# Mutating a helical minibinder against thioredoxin

The binder covered a patch of a eukaryotic thioredoxin with an exposed tryptophan beside the active site, a neighboring loop that offered backbone groups and a methionine, and a helix rich in acidic residues. Every structure and binding effect described here was predicted by computation, and none was measured.

Target sequence: MLSVATKEEFDSIIAETKTLIVVDFFATWCGPCRAIAPELERWSKAYEGEVLFLKIDVDENEDAAEEADISAMPSFHFYKNGEKIDEVVGANKDVIEGKIKELK

Starting binder sequence: SIITIKRIITRKKLKKTRRRIRFIRARRRQAKILLREVRQDEGGISEEERQREIEIIQRYIRKLNAQEKVALRQARAYFLLLIALA

Structure prediction before any mutation:
Amino acid sequence: MLSVATKEEFDSIIAETKTLIVVDFFATWCGPCRAIAPELERWSKAYEGEVLFLKIDVDENEDAAEEADISAMPSFHFYKNGEKIDEVVGANKDVIEGKIKELK
Amino acid sequence: SIITIKRIITRKKLKKTRRRIRFIRARRRQAKILLREVRQDEGGISEEERQREIEIIQRYIRKLNAQEKVALRQARAYFLLLIALA
């Protein structure tokens, strides 16, 4: 699962990737963010080649988090073909995986 | 004109700084919610783990408070510059 530290790197990956991208906006002080992280890691392996999983620490990559208008963590943004196509706010595993299966 | 270009740049900087302040405030609100939840004994963690979580969140809130103070001063400075350039 790829950590993205700069907005420039984030924008580049979004523009270059044709498959579904799932972006986990998290913070290290956020308990629910830590609790769902193992599930995201499992999904990253399970959907390898079909879905690219990114994680953004909102305190490390503030510019990306600001532009994404992140107000609660964790937040999951879904990109395809350079465009944001959906989002989920909160650590709801069933909702997130449902979106992955629908949008991939 | 040089003054017109400086006003445009200063307006963009003020707008970015105001977005940053909103972002700081949103994260502080969530940190305070999480702090309340940890204090209310959500179960499944030891007292030592709970105290550690409380300290992490409190340190982060103090960091956010300091960041907001700096950003507010910066926003005020840009606003005053816009007035001076008028």

The 86-residue binder reached across this patch with its first helix, while its second helix contacted target Trp29, Arg34 and Asp59. All mutations were made in the binder. Each variant was built on the incumbent, the best design up to that point, and compared with it.

## Tyrosine 60 to leucine, glutamine 67 to lysine

On the binder's second helix, Tyr60 lay against target Trp29 and Asp59 and hydrogen-bonded to both, while Gln67 grazed target Glu62. The pair of mutations was predicted to boost binding and was carried forward.

Leu60 kept only the contact with target Trp29, and Lys67 formed a salt bridge with target Glu62. The tyrosine's hydrogen bonds thus seemed dispensable, although neither mutation could be credited alone.

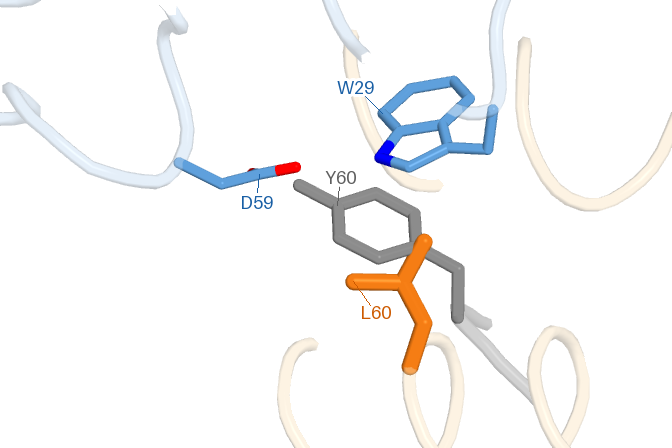
Tyrosine 60 to leucine, with the old side chain in gray, the new one in orange, and target Trp29 and Asp59 in blue. Dashes in these pictures mark polar contacts in a single prediction; the description keeps to bonds found in a majority of the models.

## Phenylalanine 23 to leucine

Phe23, on the binder's first helix, rested against target Val58, Glu62, Ala65, Glu66 and Ile70. The leucine variant scored above the incumbent and replaced it.

Leu23 kept all those partners except target Glu62, and binder Arg19 gained a hydrogen bond to the backbone of target Glu66. A smaller hydrophobic side chain may have let the helix settle more comfortably.

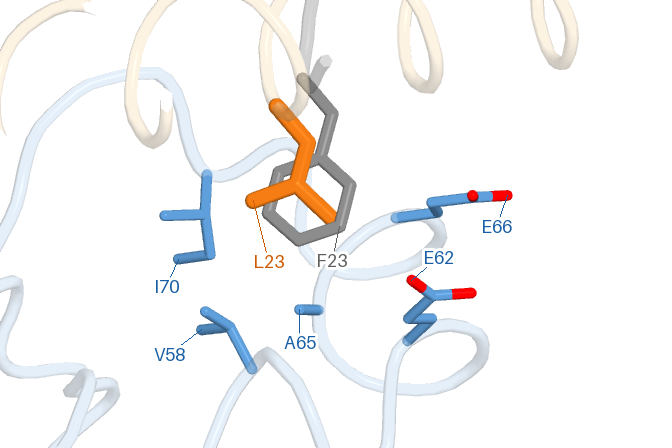
Phenylalanine 23 to leucine, among target Val58, Glu62, Ala65, Glu66 and Ile70.

## Arginine 19 to leucine, leucine 23 to glutamate, alanine 31 to methionine

Binder Arg19 engaged target Glu66, Glu67 and Asp69, Leu23 occupied the patch around target Ile70, and Ala31 brushed target Trp29. By the model, this variant was far less likely to bind, and it was dropped.

No reliable complex emerged. Plausibly, placing a carboxylate on a partly nonpolar patch ringed by acids was costly, but the lost arginine or the bulky methionine could also have been responsible.

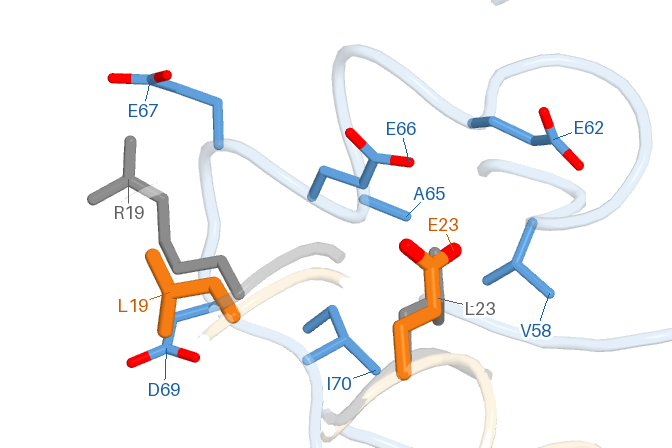
Leucine 23 to glutamate and arginine 19 to leucine, overlaid on the earlier pose near target Ala65, Glu66, Glu67, Asp69 and Ile70.

## Isoleucine 56 to leucine

In the incumbent, Ile56 on the second helix had no lasting contact with the target. Predicted binding was essentially unchanged by the mutation, so the incumbent stayed.

Leu56 likewise found no steady partner. Binder Arg19 lost its backbone hydrogen bond to target Glu66, apparently at little cost.

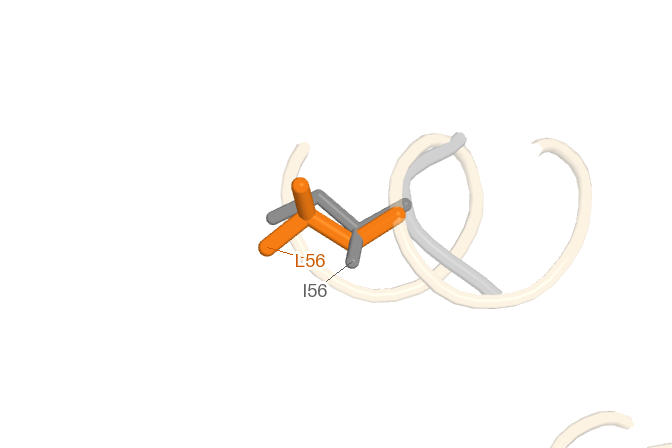
Isoleucine 56 to leucine, with no target residue near enough to draw.

## Alanine 26 to valine

Binder Ala26 faced the target loop at Ser71 and Ala72. Valine was computed to be favorable and was kept.

Val26 also reached target Met73, and its extra methyl groups may have covered the loop better, even though binder Arg19, Arg22 and Leu23 gave up some contact.

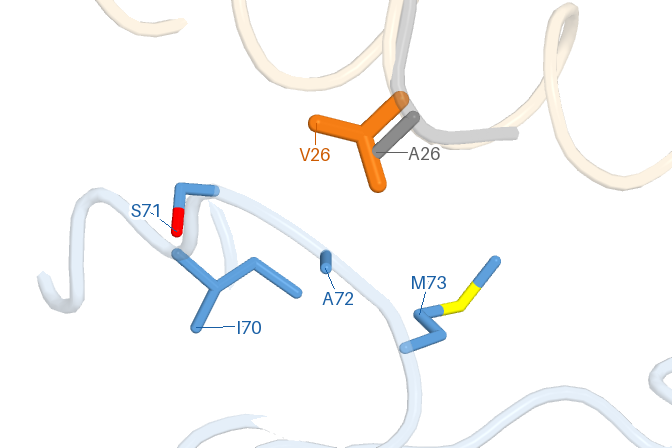
Alanine 26 to valine, beside target Ile70, Ser71, Ala72 and Met73.

## Arginine 20 to glutamate, leucine 23 to isoleucine, arginine 29 to phenylalanine

Binder Arg20 formed a salt bridge with target Glu66, and Leu23 touched target Ala65, Glu66 and Ile70. Binder Arg29 only skimmed target Ser71 and Ala72. The variant scored far below the incumbent and was discarded.

The model could not place it with confidence. Reversing a charge beside target Glu66 was a likely liability, although the other mutations were not tested separately.

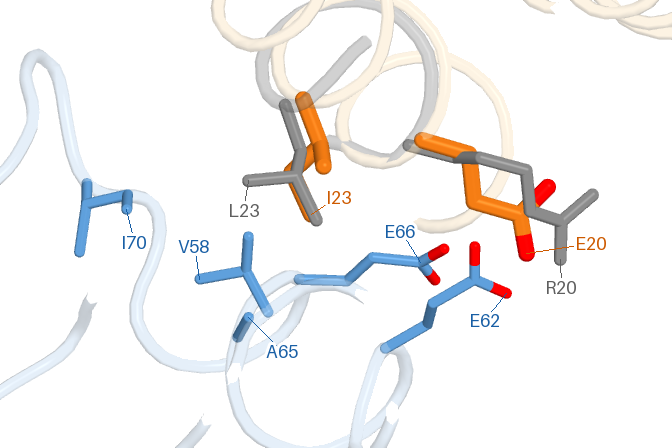
Leucine 23 to isoleucine and arginine 20 to glutamate, overlaid on the earlier pose near target Glu62, Ala65, Glu66 and Ile70.

## Alanine 31 to glutamate

The methyl group of binder Ala31 sat against target Trp29. This single mutation was predicted to diminish binding greatly, and alanine was retained.

The variant had no dependable docking arrangement. Glutamate probably crowded the indole ring and brought a charge to a spot where water could not easily reach it.

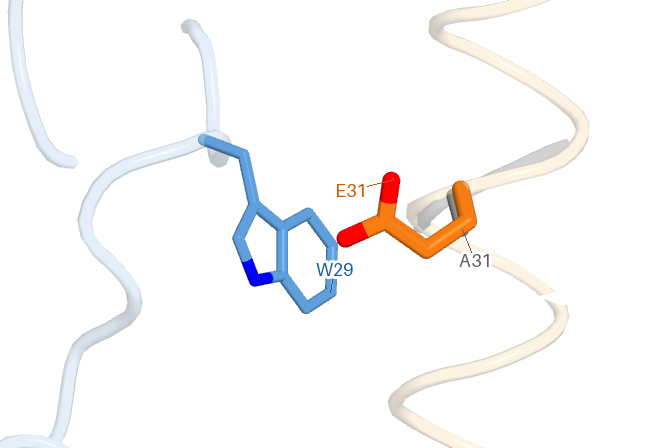
Alanine 31 to glutamate, overlaid on the earlier pose beside target Trp29.

## Isoleucine 56 to leucine, leucine 60 to alanine

Binder Ile56 still lacked a steady partner, while Leu60, a helical turn away, touched target Trp29. Together the mutations made the design more likely to bind, by the model, and it became the incumbent.

Both Leu56 and Ala60 now met target Trp29, and binder Lys16 gained salt bridges to target Asp63 and Glu66. Since Leu56 alone had been neutral earlier, the gain probably required Ala60, whose small size may have let the helix approach the ring.

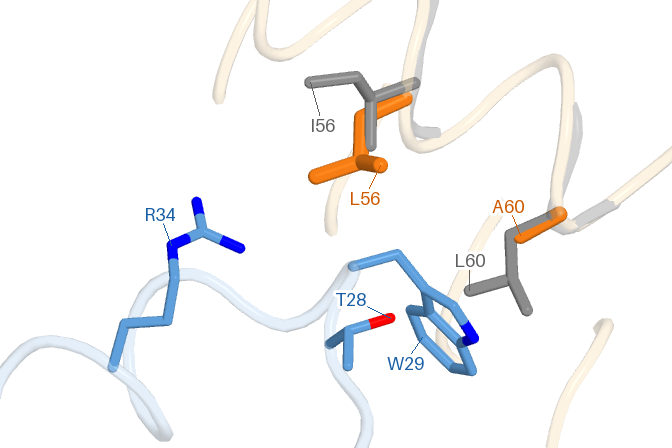
Isoleucine 56 to leucine and leucine 60 to alanine near target Thr28, Trp29 and Arg34, with the old binder overlaid on the new pose.

## Arginine 29 to glutamate, leucine 34 to valine

Binder Arg29 made glancing contact with target Ser71, and binder Leu34 covered target Trp29, Cys30 and Pro32. The combination was computed to be strongly unfavorable and was not kept.

No trustworthy structure was available to explain this. Valine may have been too short to span the active-site patch, or the glutamate may have been repelled by the acidic target.

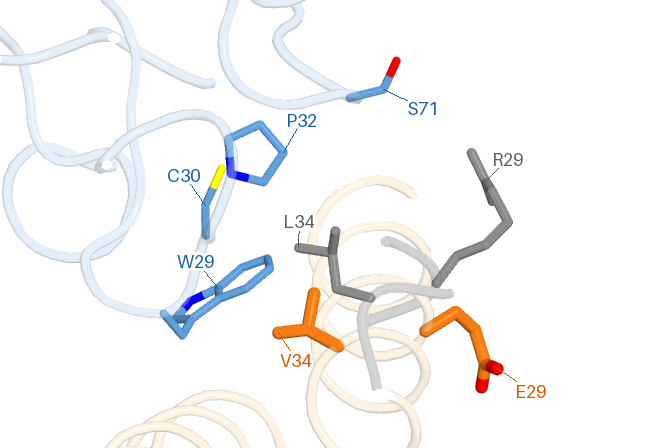
Leucine 34 to valine and arginine 29 to glutamate, with target Trp29, Cys30, Pro32 and Ser71.

## Valine 26 to alanine, alanine 60 to leucine, lysine 67 to glutamate

Binder Val26 touched target Ser71, Ala60 touched target Trp29, and Lys67 paired with target Glu62. The incumbent held, as this variant scored far below it.

Ala26 and Leu60 kept the same partners, but binder Glu67 had none, and the salt bridges of binder Lys16 vanished. Repulsion from target Glu62 and renewed bulk at binder position 60 were both plausible causes.

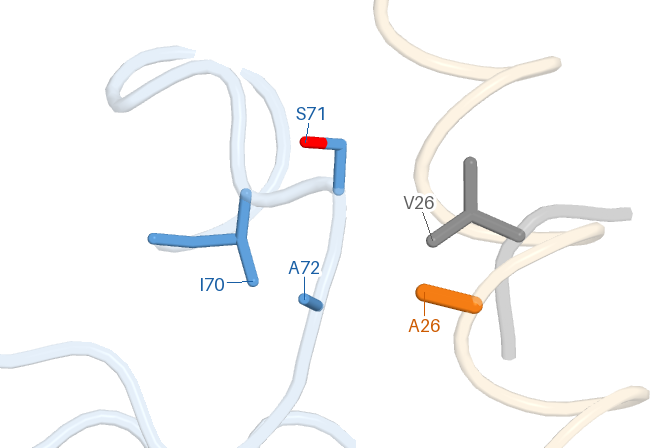
Valine 26 to alanine, beside target Ile70, Ser71 and Ala72.

## Lysine 16 to arginine, leucine 56 to arginine, lysine 67 to valine

Binder Lys16 bridged to target Asp63 and Glu66, Leu56 lay on target Trp29, and Lys67 paired with target Glu62. These mutations were predicted to diminish binding and were set aside.

Arg16 kept only target Asp63, and Val67 lost contact. Arg56 still touched the tryptophan but brought its positive charge close to target Arg34, so poorer charge matching probably contributed.

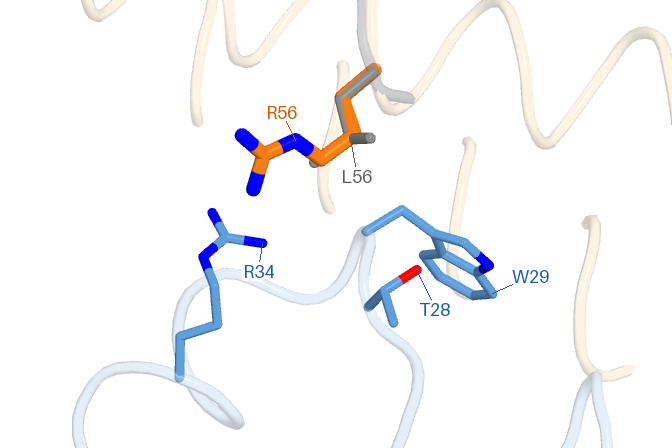
Leucine 56 to arginine, near target Thr28, Trp29 and Arg34.

## Isoleucine 83 to leucine

Ile83, near the binder's C-terminus, made no sustained contact with the target. The variant scored about level with the incumbent and was not adopted.

Leu83 also stayed off the interface, which fitted a neutral exchange of similar side chains.

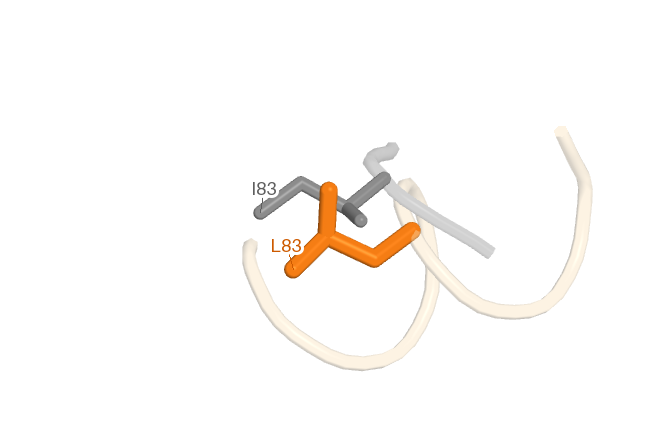
Isoleucine 83 to leucine, with no target residue within drawing range.

## Isoleucine 2 to threonine

At the binder's other end, Ile2 also lacked a target partner. By the model, the variant was about as likely to bind as the incumbent, which remained.

Thr2 made no new contact, suggesting that polarity here mattered little to the interface.

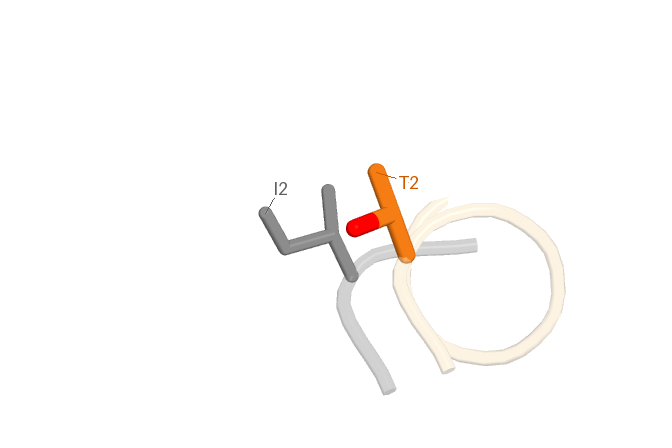
Isoleucine 2 to threonine, with no target residue close enough to show.

## Valine 26 to phenylalanine, leucine 56 to valine

Binder Val26 rested on target Ser71, and Leu56 on target Trp29. The changes were predicted to diminish binding sharply and were rejected.

The binder's placement was too uncertain to read contacts from. A phenyl ring may have been too large to fit against the loop, while the shorter valine may have fallen away from the tryptophan.

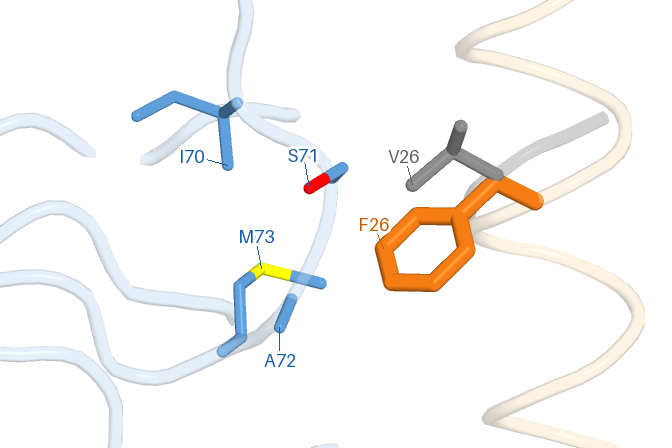
Valine 26 to phenylalanine, with target Ile70, Ser71, Ala72 and Met73.

## Arginine 19 to lysine, leucine 34 to isoleucine

Binder Arg19 hydrogen-bonded to the backbone of target Glu66, and binder Leu34 spanned target Trp29, Cys30 and Pro32. This variant scored far below the incumbent and went no further.

Lys19 preserved the hydrogen bond, but Ile34 missed target Pro32, and binder Lys16 and Arg20 lost salt bridges to target Asp63 and Glu62, respectively. Isoleucine branches closer to the backbone than leucine and may have fitted the patch poorly, though the lysine could have shared the blame.

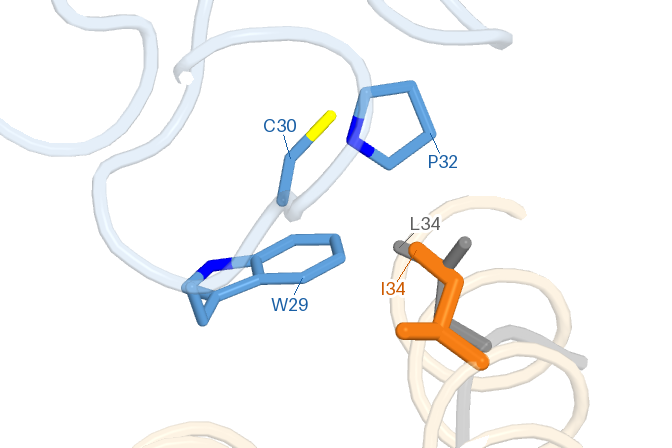
Leucine 34 to isoleucine, beside target Trp29, Cys30 and Pro32.

## Lysine 16 to arginine, glutamate 53 to leucine

Binder Lys16 paired with target Asp63 and Glu66, and binder Glu53 with target Arg34. The mutations were computed to be highly unfavorable, leaving the incumbent in place.

Arg16 retained only target Glu66, Leu53 hardly reached target Arg34, and binder Arg20 lost its hold on target Glu62. Removing the acid opposite the target's arginine was a likely cost, although it was not isolated.

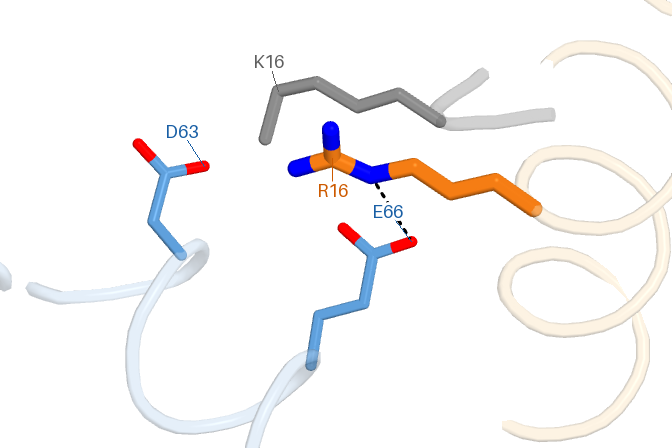
Lysine 16 to arginine, near target Asp63 and Glu66.

## Isoleucine 5 to threonine, valine 38 to alanine

Neither Ile5 nor Val38, on the binder's first helix, touched the target consistently. The variant was less likely to bind, by the model, and was dropped.

The new residues also stayed clear, yet binder Lys16 lost its salt bridges while Leu23 and Arg27 gained contacts along the target loop. The contacts did not explain the outcome; an effect on the binder's own fold was one possibility.

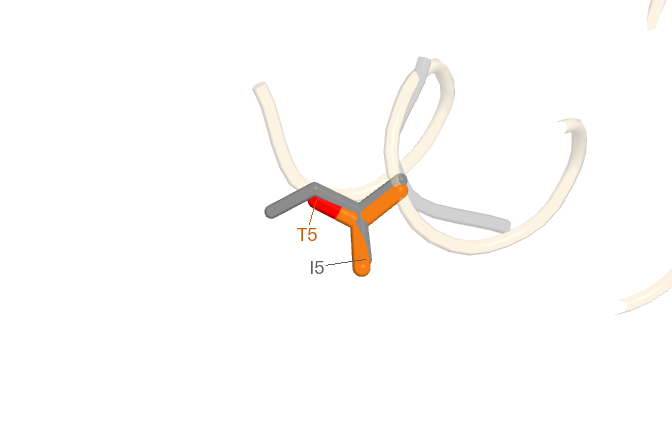
Isoleucine 5 to threonine, with the old binder overlaid on the new pose and no target residue near enough to draw.

## Valine 26 to alanine, tyrosine 78 to phenylalanine, isoleucine 83 to leucine

Binder Val26 touched target Ser71, whereas Tyr78 and Ile83 on the second helix lay off the interface. The variant scored above the incumbent, and all three mutations were kept.

Ala26 still touched target Ser71, and Phe78 and Leu83 had no steady partners. Binder Leu23 gained target Asp69 and Ser71, Arg27 hydrogen-bonded to the backbone of target Ile70, and Lys16 lost its salt bridges. The same shifts had accompanied the preceding, unfavorable variant, so they could not by themselves account for this gain.

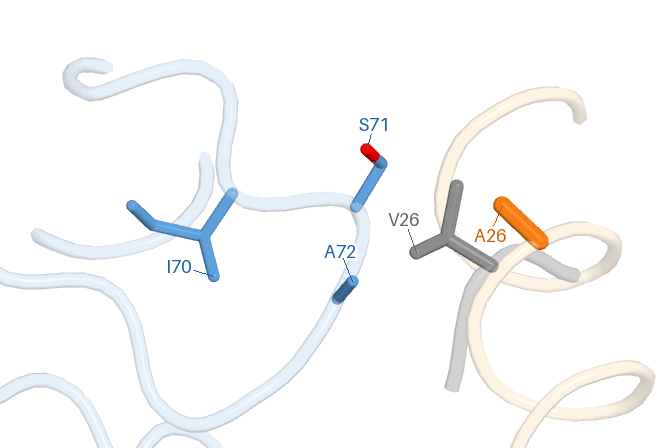
Valine 26 to alanine, shown with target Ile70, Ser71 and Ala72.

## Arginine 7 to isoleucine, lysine 67 to glutamine

Binder Arg7 had no regular target partner, while Lys67 formed a salt bridge with target Glu62. The pair was computed to be roughly neutral, and the incumbent stood.

Ile7 remained off the interface, and Gln67 only grazed target Glu62. Unless the mutations offset each other, that salt bridge contributed little in this design.

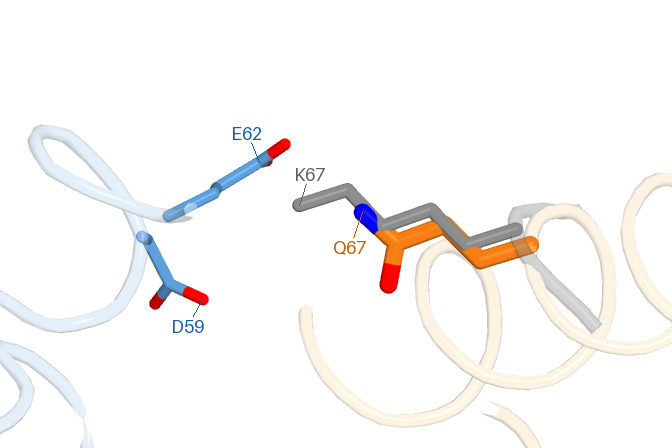
Lysine 67 to glutamine, near target Asp59 and Glu62.

## The resulting design

The best design overall came from the variant combining Ala26, Phe78 and Leu83. It scored far above the start and had a confidently predicted interface. It carried phenylalanine 23 to leucine, isoleucine 56 to leucine, tyrosine 60 to alanine, glutamine 67 to lysine, tyrosine 78 to phenylalanine and isoleucine 83 to leucine, with position 26 back at its original alanine.

Final binder sequence: SIITIKRIITRKKLKKTRRRIRLIRARRRQAKILLREVRQDEGGISEEERQREIELIQRAIRKLNAKEKVALRQARAFFLLLLALA

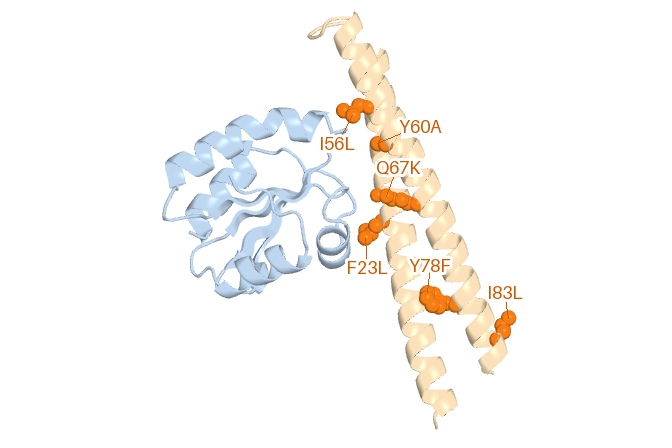
The whole final complex, with the target in pale blue, the binder in pale orange and the side chains that differ from the start as orange spheres.

## What this thioredoxin wanted from a binder

The predictions favored closely fitted nonpolar side chains around target Trp29: small alanines at binder positions 31 and 60, and leucines at 34 and 56, with Leu34 extending to target Cys30 and Pro32. Along the target loop, they favored leucine over phenylalanine at binder position 23 and accommodated alanine or valine at 26. Binder Arg27 and Gln30 hydrogen-bonded to the loop's backbone, although neither was tested by mutation.

Around this core, the predictions favored complementary charges: binder Arg19, Arg20 and Arg22 facing target Glu66 and Asp69, and binder Glu53 facing target Arg34. Either lysine or glutamine appeared acceptable at binder position 67.

The clearest thing to avoid was glutamate at binder position 31, against the tryptophan. With less certainty, because the mutations came in groups, the predictions also disfavored acids at binder positions 20, 23, 29 and 67, an aromatic ring at 26, valine or isoleucine at 34, loss of the acid at 53, and a positive charge at 56.